The target is the catalytic subunit of molybdopterin synthase from a Spirochaetaceae bacterium, and the binder is an 85-residue minibinder.

Target sequence: MSVAGGNTPLPAARLDPEAVFVEGPIAPHALTACYRRFAANSAVGAELVFLGQVRADRIDAGTVAGIEYTAHRSMALQAFNTVIERVAGQTELIDVEVRHSLGYVPVGGASLLIAVATGHRDQAYRASRAILEAIKQEVPIYGREITTGQQSSWKINR

Starting binder: GLDLSKIKFNLEKELPGKIKTEEERESFRKWLIKNIPQILELFKESGSDGPEFADEFTEEVLEKMSLQELFVVFLELKKHERDHF

This is the structural model for those sequences.
Amino acid sequence: MSVAGGNTPLPAARLDPEAVFVEGPIAPHALTACYRRFAANSAVGAELVFLGQVRADRIDAGTVAGIEYTAHRSMALQAFNTVIERVAGQTELIDVEVRHSLGYVPVGGASLLIAVATGHRDQAYRASRAILEAIKQEVPIYGREITTGQQSSWKINR
Amino acid sequence: GLDLSKIKFNLEKELPGKIKTEEERESFRKWLIKNIPQILELFKESGSDGPEFADEFTEEVLEKMSLQELFVVFLELKKHERDHF
Repeated sequence: MSVAGGNTPLPAARLDPEAVFVEGPIAPHALTACYRRFAANSAVGAELVFLGQVRADRIDAGTVAGIEYTAHRSMALQAFNTVIERVAGQTELIDVEVRHSLGYVPVGGASLLIAVATGHRDQAYRASRAILEAIKQEVPIYGREITTGQQSSWKINR
Repeated sequence: GLDLSKIKFNLEKELPGKIKTEEERESFRKWLIKNIPQILELFKESGSDGPEFADEFTEEVLEKMSLQELFVVFLELKKHERDHF
């Protein structure tokens, strides 16, 4: 059965709880799926996609090869829902998709997808930024940097 | 040290009040008690600039704290995480 996001307008923006977490890097076709879903809603005039990609940073333990993400899944999902409900109440958000990786994401892989659809471009920028900042501050997910030297180091995201 | 009575959430409501079942509250509490010390140990091992309160939160101390207090400590630790996005 096609989920209500494809050919049916959403009455209020909210997440599909079964689609939020992705094991490993987010597949590029996830962007195409968002594009097609938003295009099916004639009220959408702007969409914006943010991808968080793992960088090859140099840290004390060596060069980062990837990040291992862990989470309390049910509380992370509830935190995501709280963020989306708040942003939808503050903006004219028509549709939204959020995906976050769990497990290992190598350098170059995408670990966070935020896609928003709104009637006008200013709303899209505001919603996307508000969601990103709230995710960083409120969602109980941790990323552990893993280096090529087999050492792990954690740095808490600011 | 960290004075929990003076820290404000930017959330309109306490996050623990949004958890619907006692089972979820206890599951999240256990997760916080287990993970906070592991995060603090990573700061010590990496030599990075960790929070000054790192030694205050042993597992025994954490087990006596409310869920709201535990989550506040967790959120303070997130402020020290490198920006991955």

The site spans the target's nonpolar M75, P140 and Y142, a pocket around G52 and L112, and the charged R55, D57, K136 and E145. Every structure and binding outcome here comes from computation, not from experiment. Each round tests replacements in the binder against the parent, the best design so far.

## Round 1: S27, H80 and E81

The binder's S27 hydrogen-bonds to target H72, its H80 grazes R158, and its E81 rests on K155 and I156. What does S27N/H80Y/E81I do?

Predicted affinity is lower, and no reliable complex emerges. Any of the three replacements could be responsible.

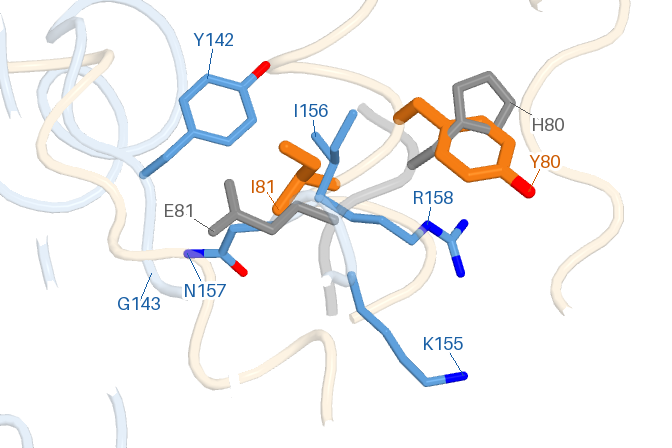
E81I and H80Y overlaid on the parent's pose near target K155, I156 and R158, with old side chains gray, new ones orange and target residues blue. These views use one predicted model apiece and draw its polar contacts as dashes; the text counts only contacts that most of the models share.

## Round 2: D83

Binder D83 forms a salt bridge with target K136, and its backbone hydrogen-bonds to R55. How does D83E, with the same charge, compare?

It is a poorer predicted binder, with uncertain placement. Glutamate is one methylene longer, so reach probably matters here as well as charge.

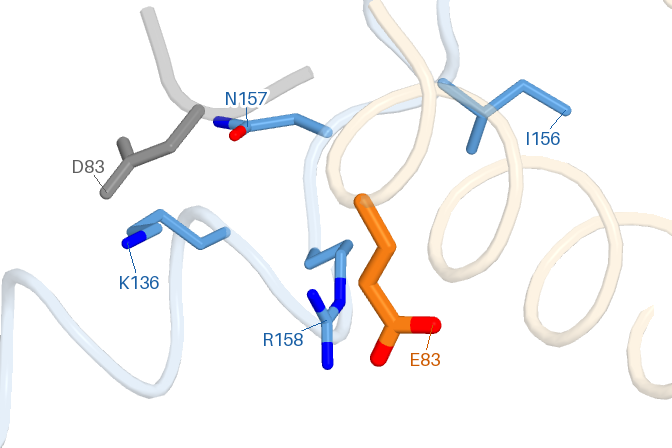
D83E overlaid on the parent's pose near target K136.

## Round 3: F85

The binder's last residue, F85, lies against target G52, S111 and L112. What follows from F85R?

The result is a predicted loss, with no dependable pose. A largely nonpolar pocket likely suits a phenyl ring better than a charge that needs water or a partner.

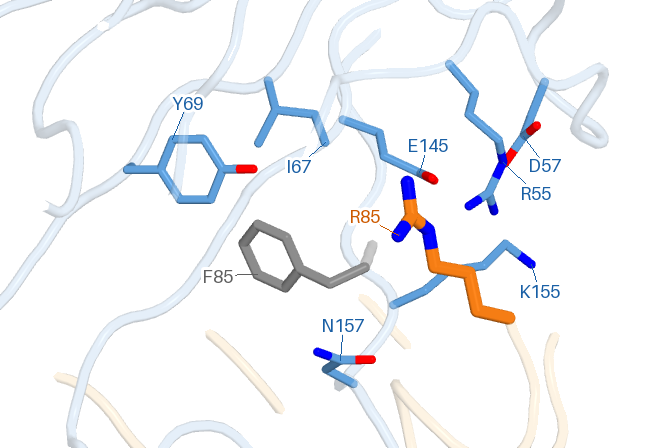
F85R overlaid on the parent's pose near target R55, D57 and E145.

## Round 4: W31

W31, in the binder's first helix, covers target A71, H72, P140 and Y142. How does W31T fare?

Predicted affinity falls, and the binder has no convincing position. Threonine is presumably too small to cover the surface that the indole ring spans.

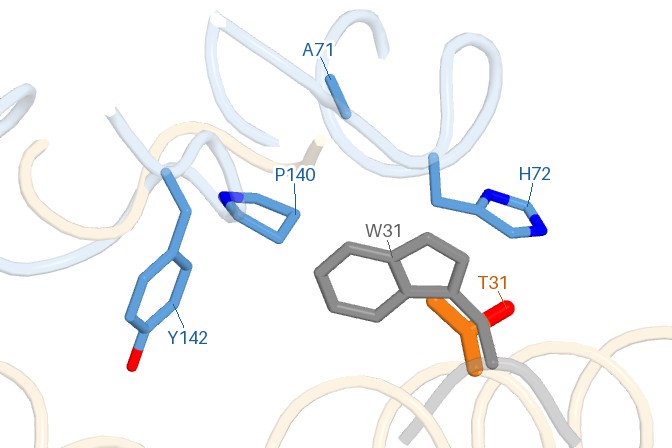
W31T overlaid on the parent's pose by target A71, H72, P140 and Y142.

## Round 5: F74

F74, in the binder's third helix, sits against target P140 and Y142. What happens with F74I?

This is a poorer predicted binder, without a trustworthy pose. Isoleucine remains hydrophobic but lacks the flat face that may fit against the proline and tyrosine rings.

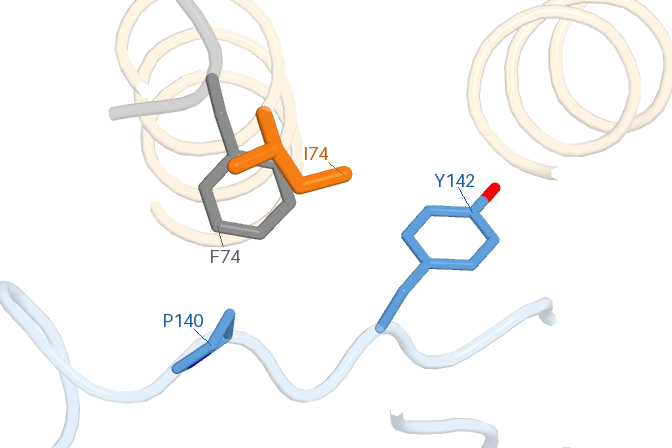
F74I beside target P140 and Y142.

## Round 6: L42

Binder L42 leans on target W154. What comes of switching to its isomer with L42I?

Predicted affinity is lower, and the docking is unresolved. Branching next to the backbone may disturb the packing or the binder's first helix.

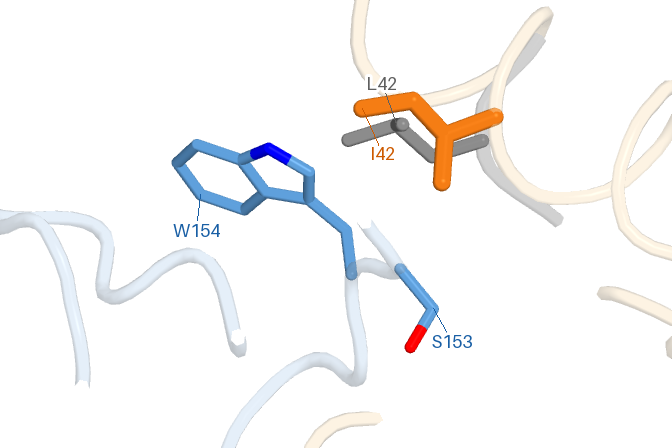
L42I overlaid on the parent's pose near target S153 and W154.

## Round 7: E52

E52 lies in a binder loop and makes no consistent contact with the target. What does E52P do?

It brings a large predicted gain and becomes the parent. The proline makes no consistent contact either, but binder L15 now settles against target M75, Q78 and A79, and several other contacts shift. Proline restricts the backbone and may steady the binder's shape, though the contacts alone do not establish a cause.

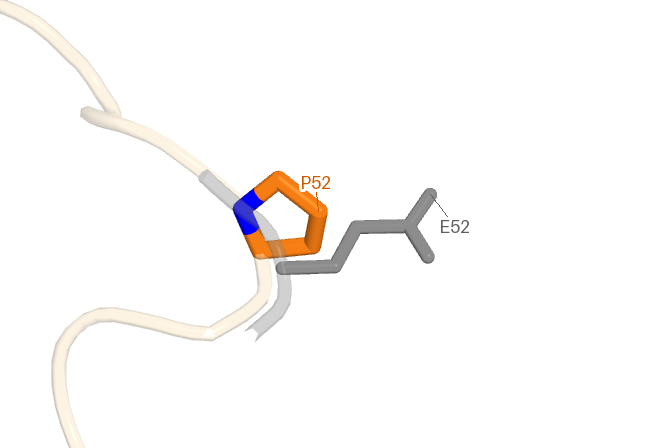
E52P, with no target residue close enough to be drawn.

## Round 8: Q38, R82 and H84

Binder Q38 skims target Y142, and its R82 forms salt bridges with D57 and E145. Its H84 contacts I67, G143 and E145, with a backbone hydrogen bond to R55. How does Q38L/R82L/H84Y compare?

It is a poorer predicted binder. L38 still skims target Y142, L82 only brushes Y142 and G143, and Y84 lies on I67 and Y69 without the bond to R55. The lost polar contacts are a plausible cause, though no replacement is isolated.

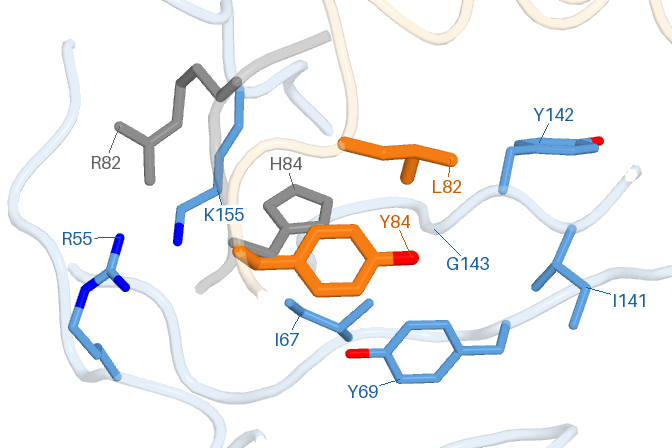
H84Y and R82L near target R55, I67, Y69 and Y142.

## Round 9: L42, F74 and L75

Binder L42 now rests on target Y142 and R144, its F74 on P140, and its L75 lightly on Q137 and E138. What is the effect of L42K/F74L/L75Q?

The trio gives a predicted loss. K42 hydrogen-bonds to the target's E145 backbone, L74 keeps P140, and Q75 grazes Q137. Elsewhere, binder W31 leaves P140 and Y142, and binder E24 loses its hydrogen bond to Q78, which together may outweigh the new bond.

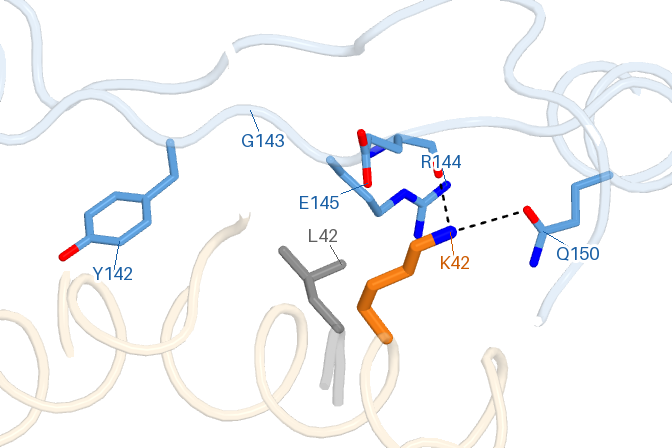
L42K near target Y142, R144 and E145.

## Round 10: E24, N35 and H84

Binder E24 and N35 hydrogen-bond to target Q78 and Y142 respectively, while its H84 sits against I67, G143 and E145. Where does E24S/N35V/H84G lead?

Predicted affinity is much lower. S24 and V35 lose those hydrogen bonds, G84 keeps only the backbone bond to target R55, and binder W31 slips off Y142. The few contacts gained elsewhere apparently cannot make up for these combined losses.

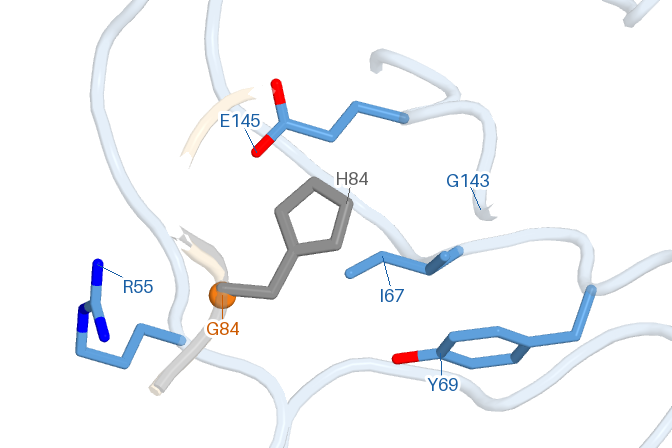
H84G near target R55, I67, G143 and E145.

## Round 11: E81, R82 and D83

Binder E81 hydrogen-bonds to the target's G143 backbone, its R82 pairs with D57 and E145, and its D83 pairs with K136. What does E81Y/R82A/D83K do?

The predicted loss is large, and no credible pose remains. Removing the salt-bridging groups and putting a lysine where it would face target K136 probably spoils the charge match.

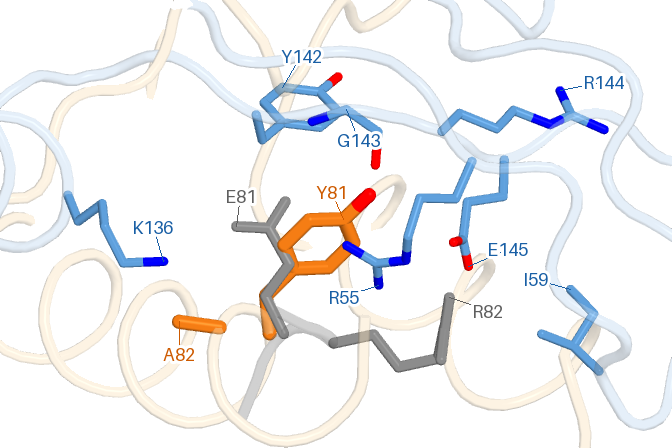
R82A and E81Y overlaid on the parent's pose near target R55, K136, G143 and E145.

## Round 12: F74, R82 and H84

Binder F74 contacts target P140, while its R82 and H84 both reach E145. How does F74Y/R82I/H84F perform?

It is a far poorer predicted binder and cannot be placed reliably. Isoleucine and phenylalanine offer no polar groups to the target's acidic patch, a possible cause that cannot be separated from F74Y.

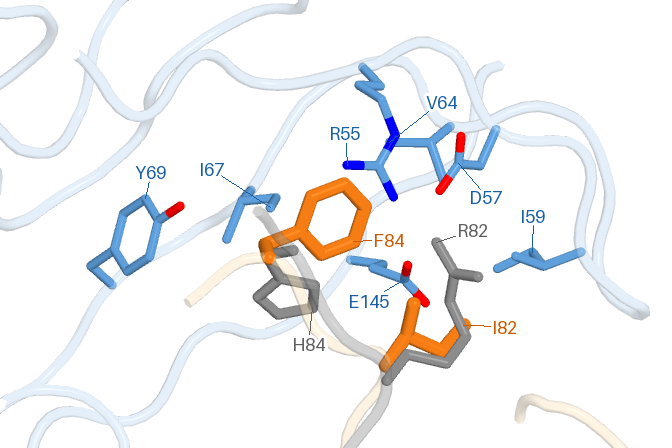
R82I and H84F near target D57, I59, I67 and E145.

## Round 13: L42

Binder L42 lies against target Y142 and R144. What happens when L42Q makes it polar?

Predicted affinity is about the same, and the parent stays. Q42 keeps Y142 and trades R144 for a hydrogen bond to the target's E145 backbone, while binder P16 takes over from L15 on M75 and A79. These exchanges seem to balance, suggesting that position 42 need not be hydrophobic.

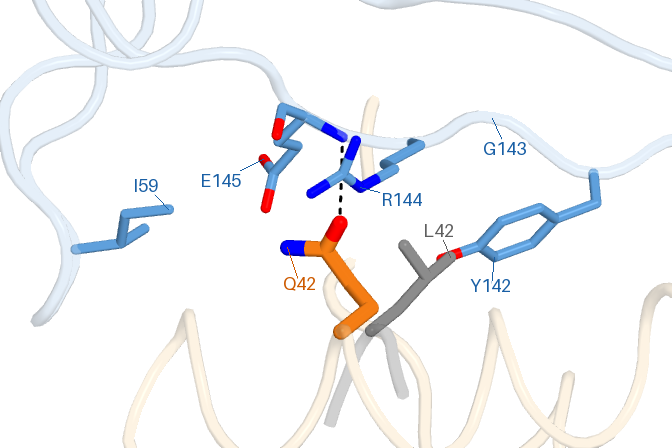
L42Q near target Y142, R144 and E145.

## Round 14: L15, E81 and H84

Binder L15 touches target M75, Q78, A79 and P140. Its E81 bonds to the G143 backbone, and its H84 contacts R55, I67, G143 and E145. What comes of L15F/E81L/H84Q?

Predicted affinity drops sharply, leaving no dependable pose. Leucine cannot make the side-chain hydrogen bond of E81, and glutamine lacks the ring of H84, but each replacement's share is unknown.

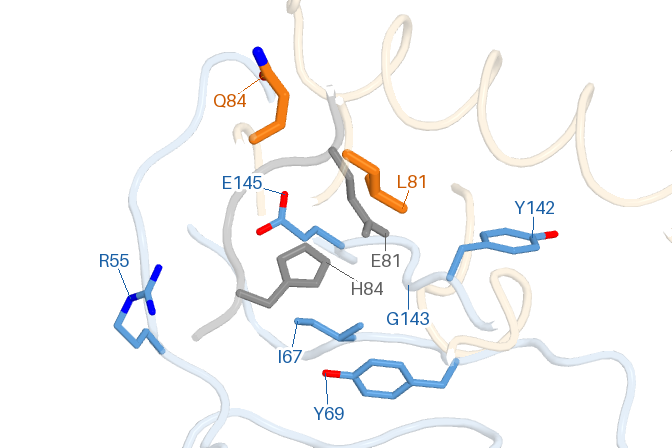
H84Q and E81L overlaid on the parent's pose near target R55, I67, G143 and E145.

## Round 15: G47, F74 and E81

Binder G47 brushes target D60, its F74 rests on P140, and its E81 bonds to the G143 backbone. How does G47I/F74Y/E81D fare?

This is a poorer predicted binder. I47 gains packing and a backbone hydrogen bond with target D60, Y74 bonds to the I141 backbone, and binder P16 displaces L15. D81, however, loses the bond to G143, perhaps because it is too short. New hydrogen bonds do not guarantee a predicted gain.

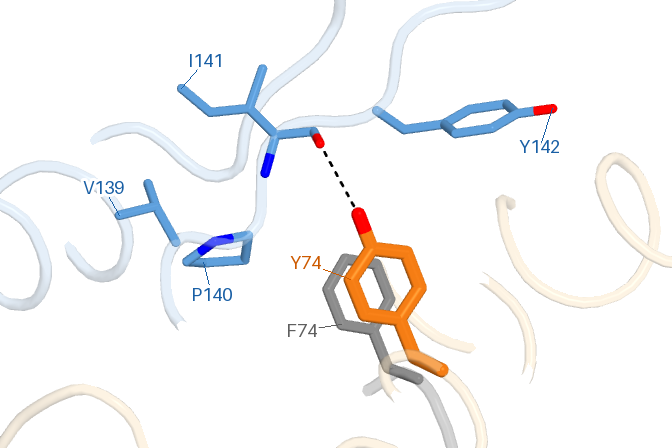
F74Y near target P140, I141 and Y142.

## Round 16: E14, L15 and L75

Binder E14 has no lasting target contact, its L15 lies on M75, Q78, A79 and P140, and its L75 skims Q137 and E138. What does E14V/L15F/L75V do?

It is a better predicted binder and becomes the parent. V14 packs against target A79 and E138, with a backbone hydrogen bond to T82. F15 covers M75, Q78 and A79, and V75 grazes Q137. Binder F9 also reaches E138, and binder E45 and S46 form backbone hydrogen bonds with A61 and D60.

Broader nonpolar coverage of the target's helix may explain the predicted gain, though no single replacement can be credited. L15F also appeared in round 14, so its partners evidently matter.

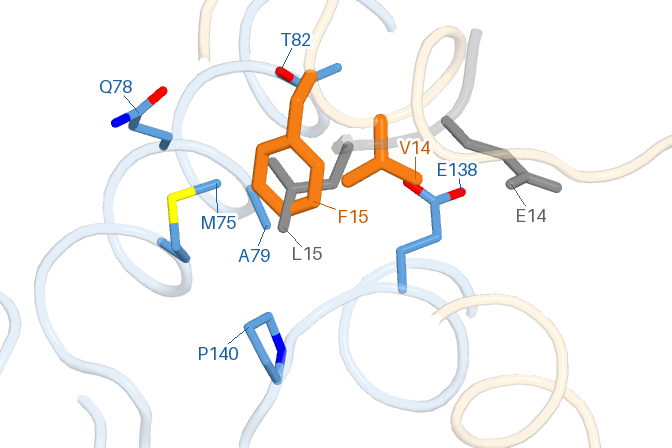
L15F and E14V near target M75, Q78, A79, T82 and E138.

## What the target wants

The best design carries E14V/L15F/E52P/L75V. It is a far better predicted binder than the start, and its interface is modelled with confidence.

Final binder: GLDLSKIKFNLEKVFPGKIKTEEERESFRKWLIKNIPQILELFKESGSDGPPFADEFTEEVLEKMSLQELFVVFVELKKHERDHF

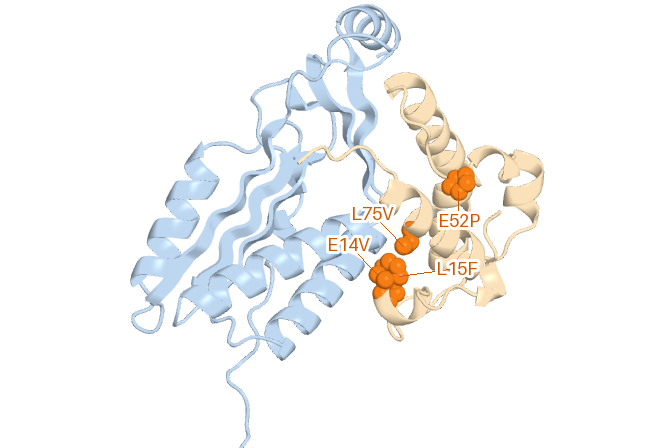
The final complex, with the target pale blue, the binder pale orange and side chains that differ from the start as orange spheres.

The predictions favor aromatic rings at binder W31 and F74, over the target's P140 region, and at F85, in the pocket formed by F50, G52, L112 and L132. They favor proline at binder position 52, away from the interface. As part of a combined change, they also favor nonpolar side chains at 14 and 15 against the target helix bearing M75 and A79.

The binder's tail appears to need matched polar groups: a short acid at 83 for target K136, arginine at 82 for D57 and E145, and histidine at 84. The evidence for R82 and H84, as for keeping E81 and N35, comes only from combined replacements. Position 42 accepts leucine or glutamine, although isoleucine gives a predicted loss in the starting design.

The changes to avoid, by these predictions, are shrinking the rings at 31 and 74, putting a positive charge at 85, lengthening the acid at 83, and trading the tail's salt bridges for hydrophobic side chains.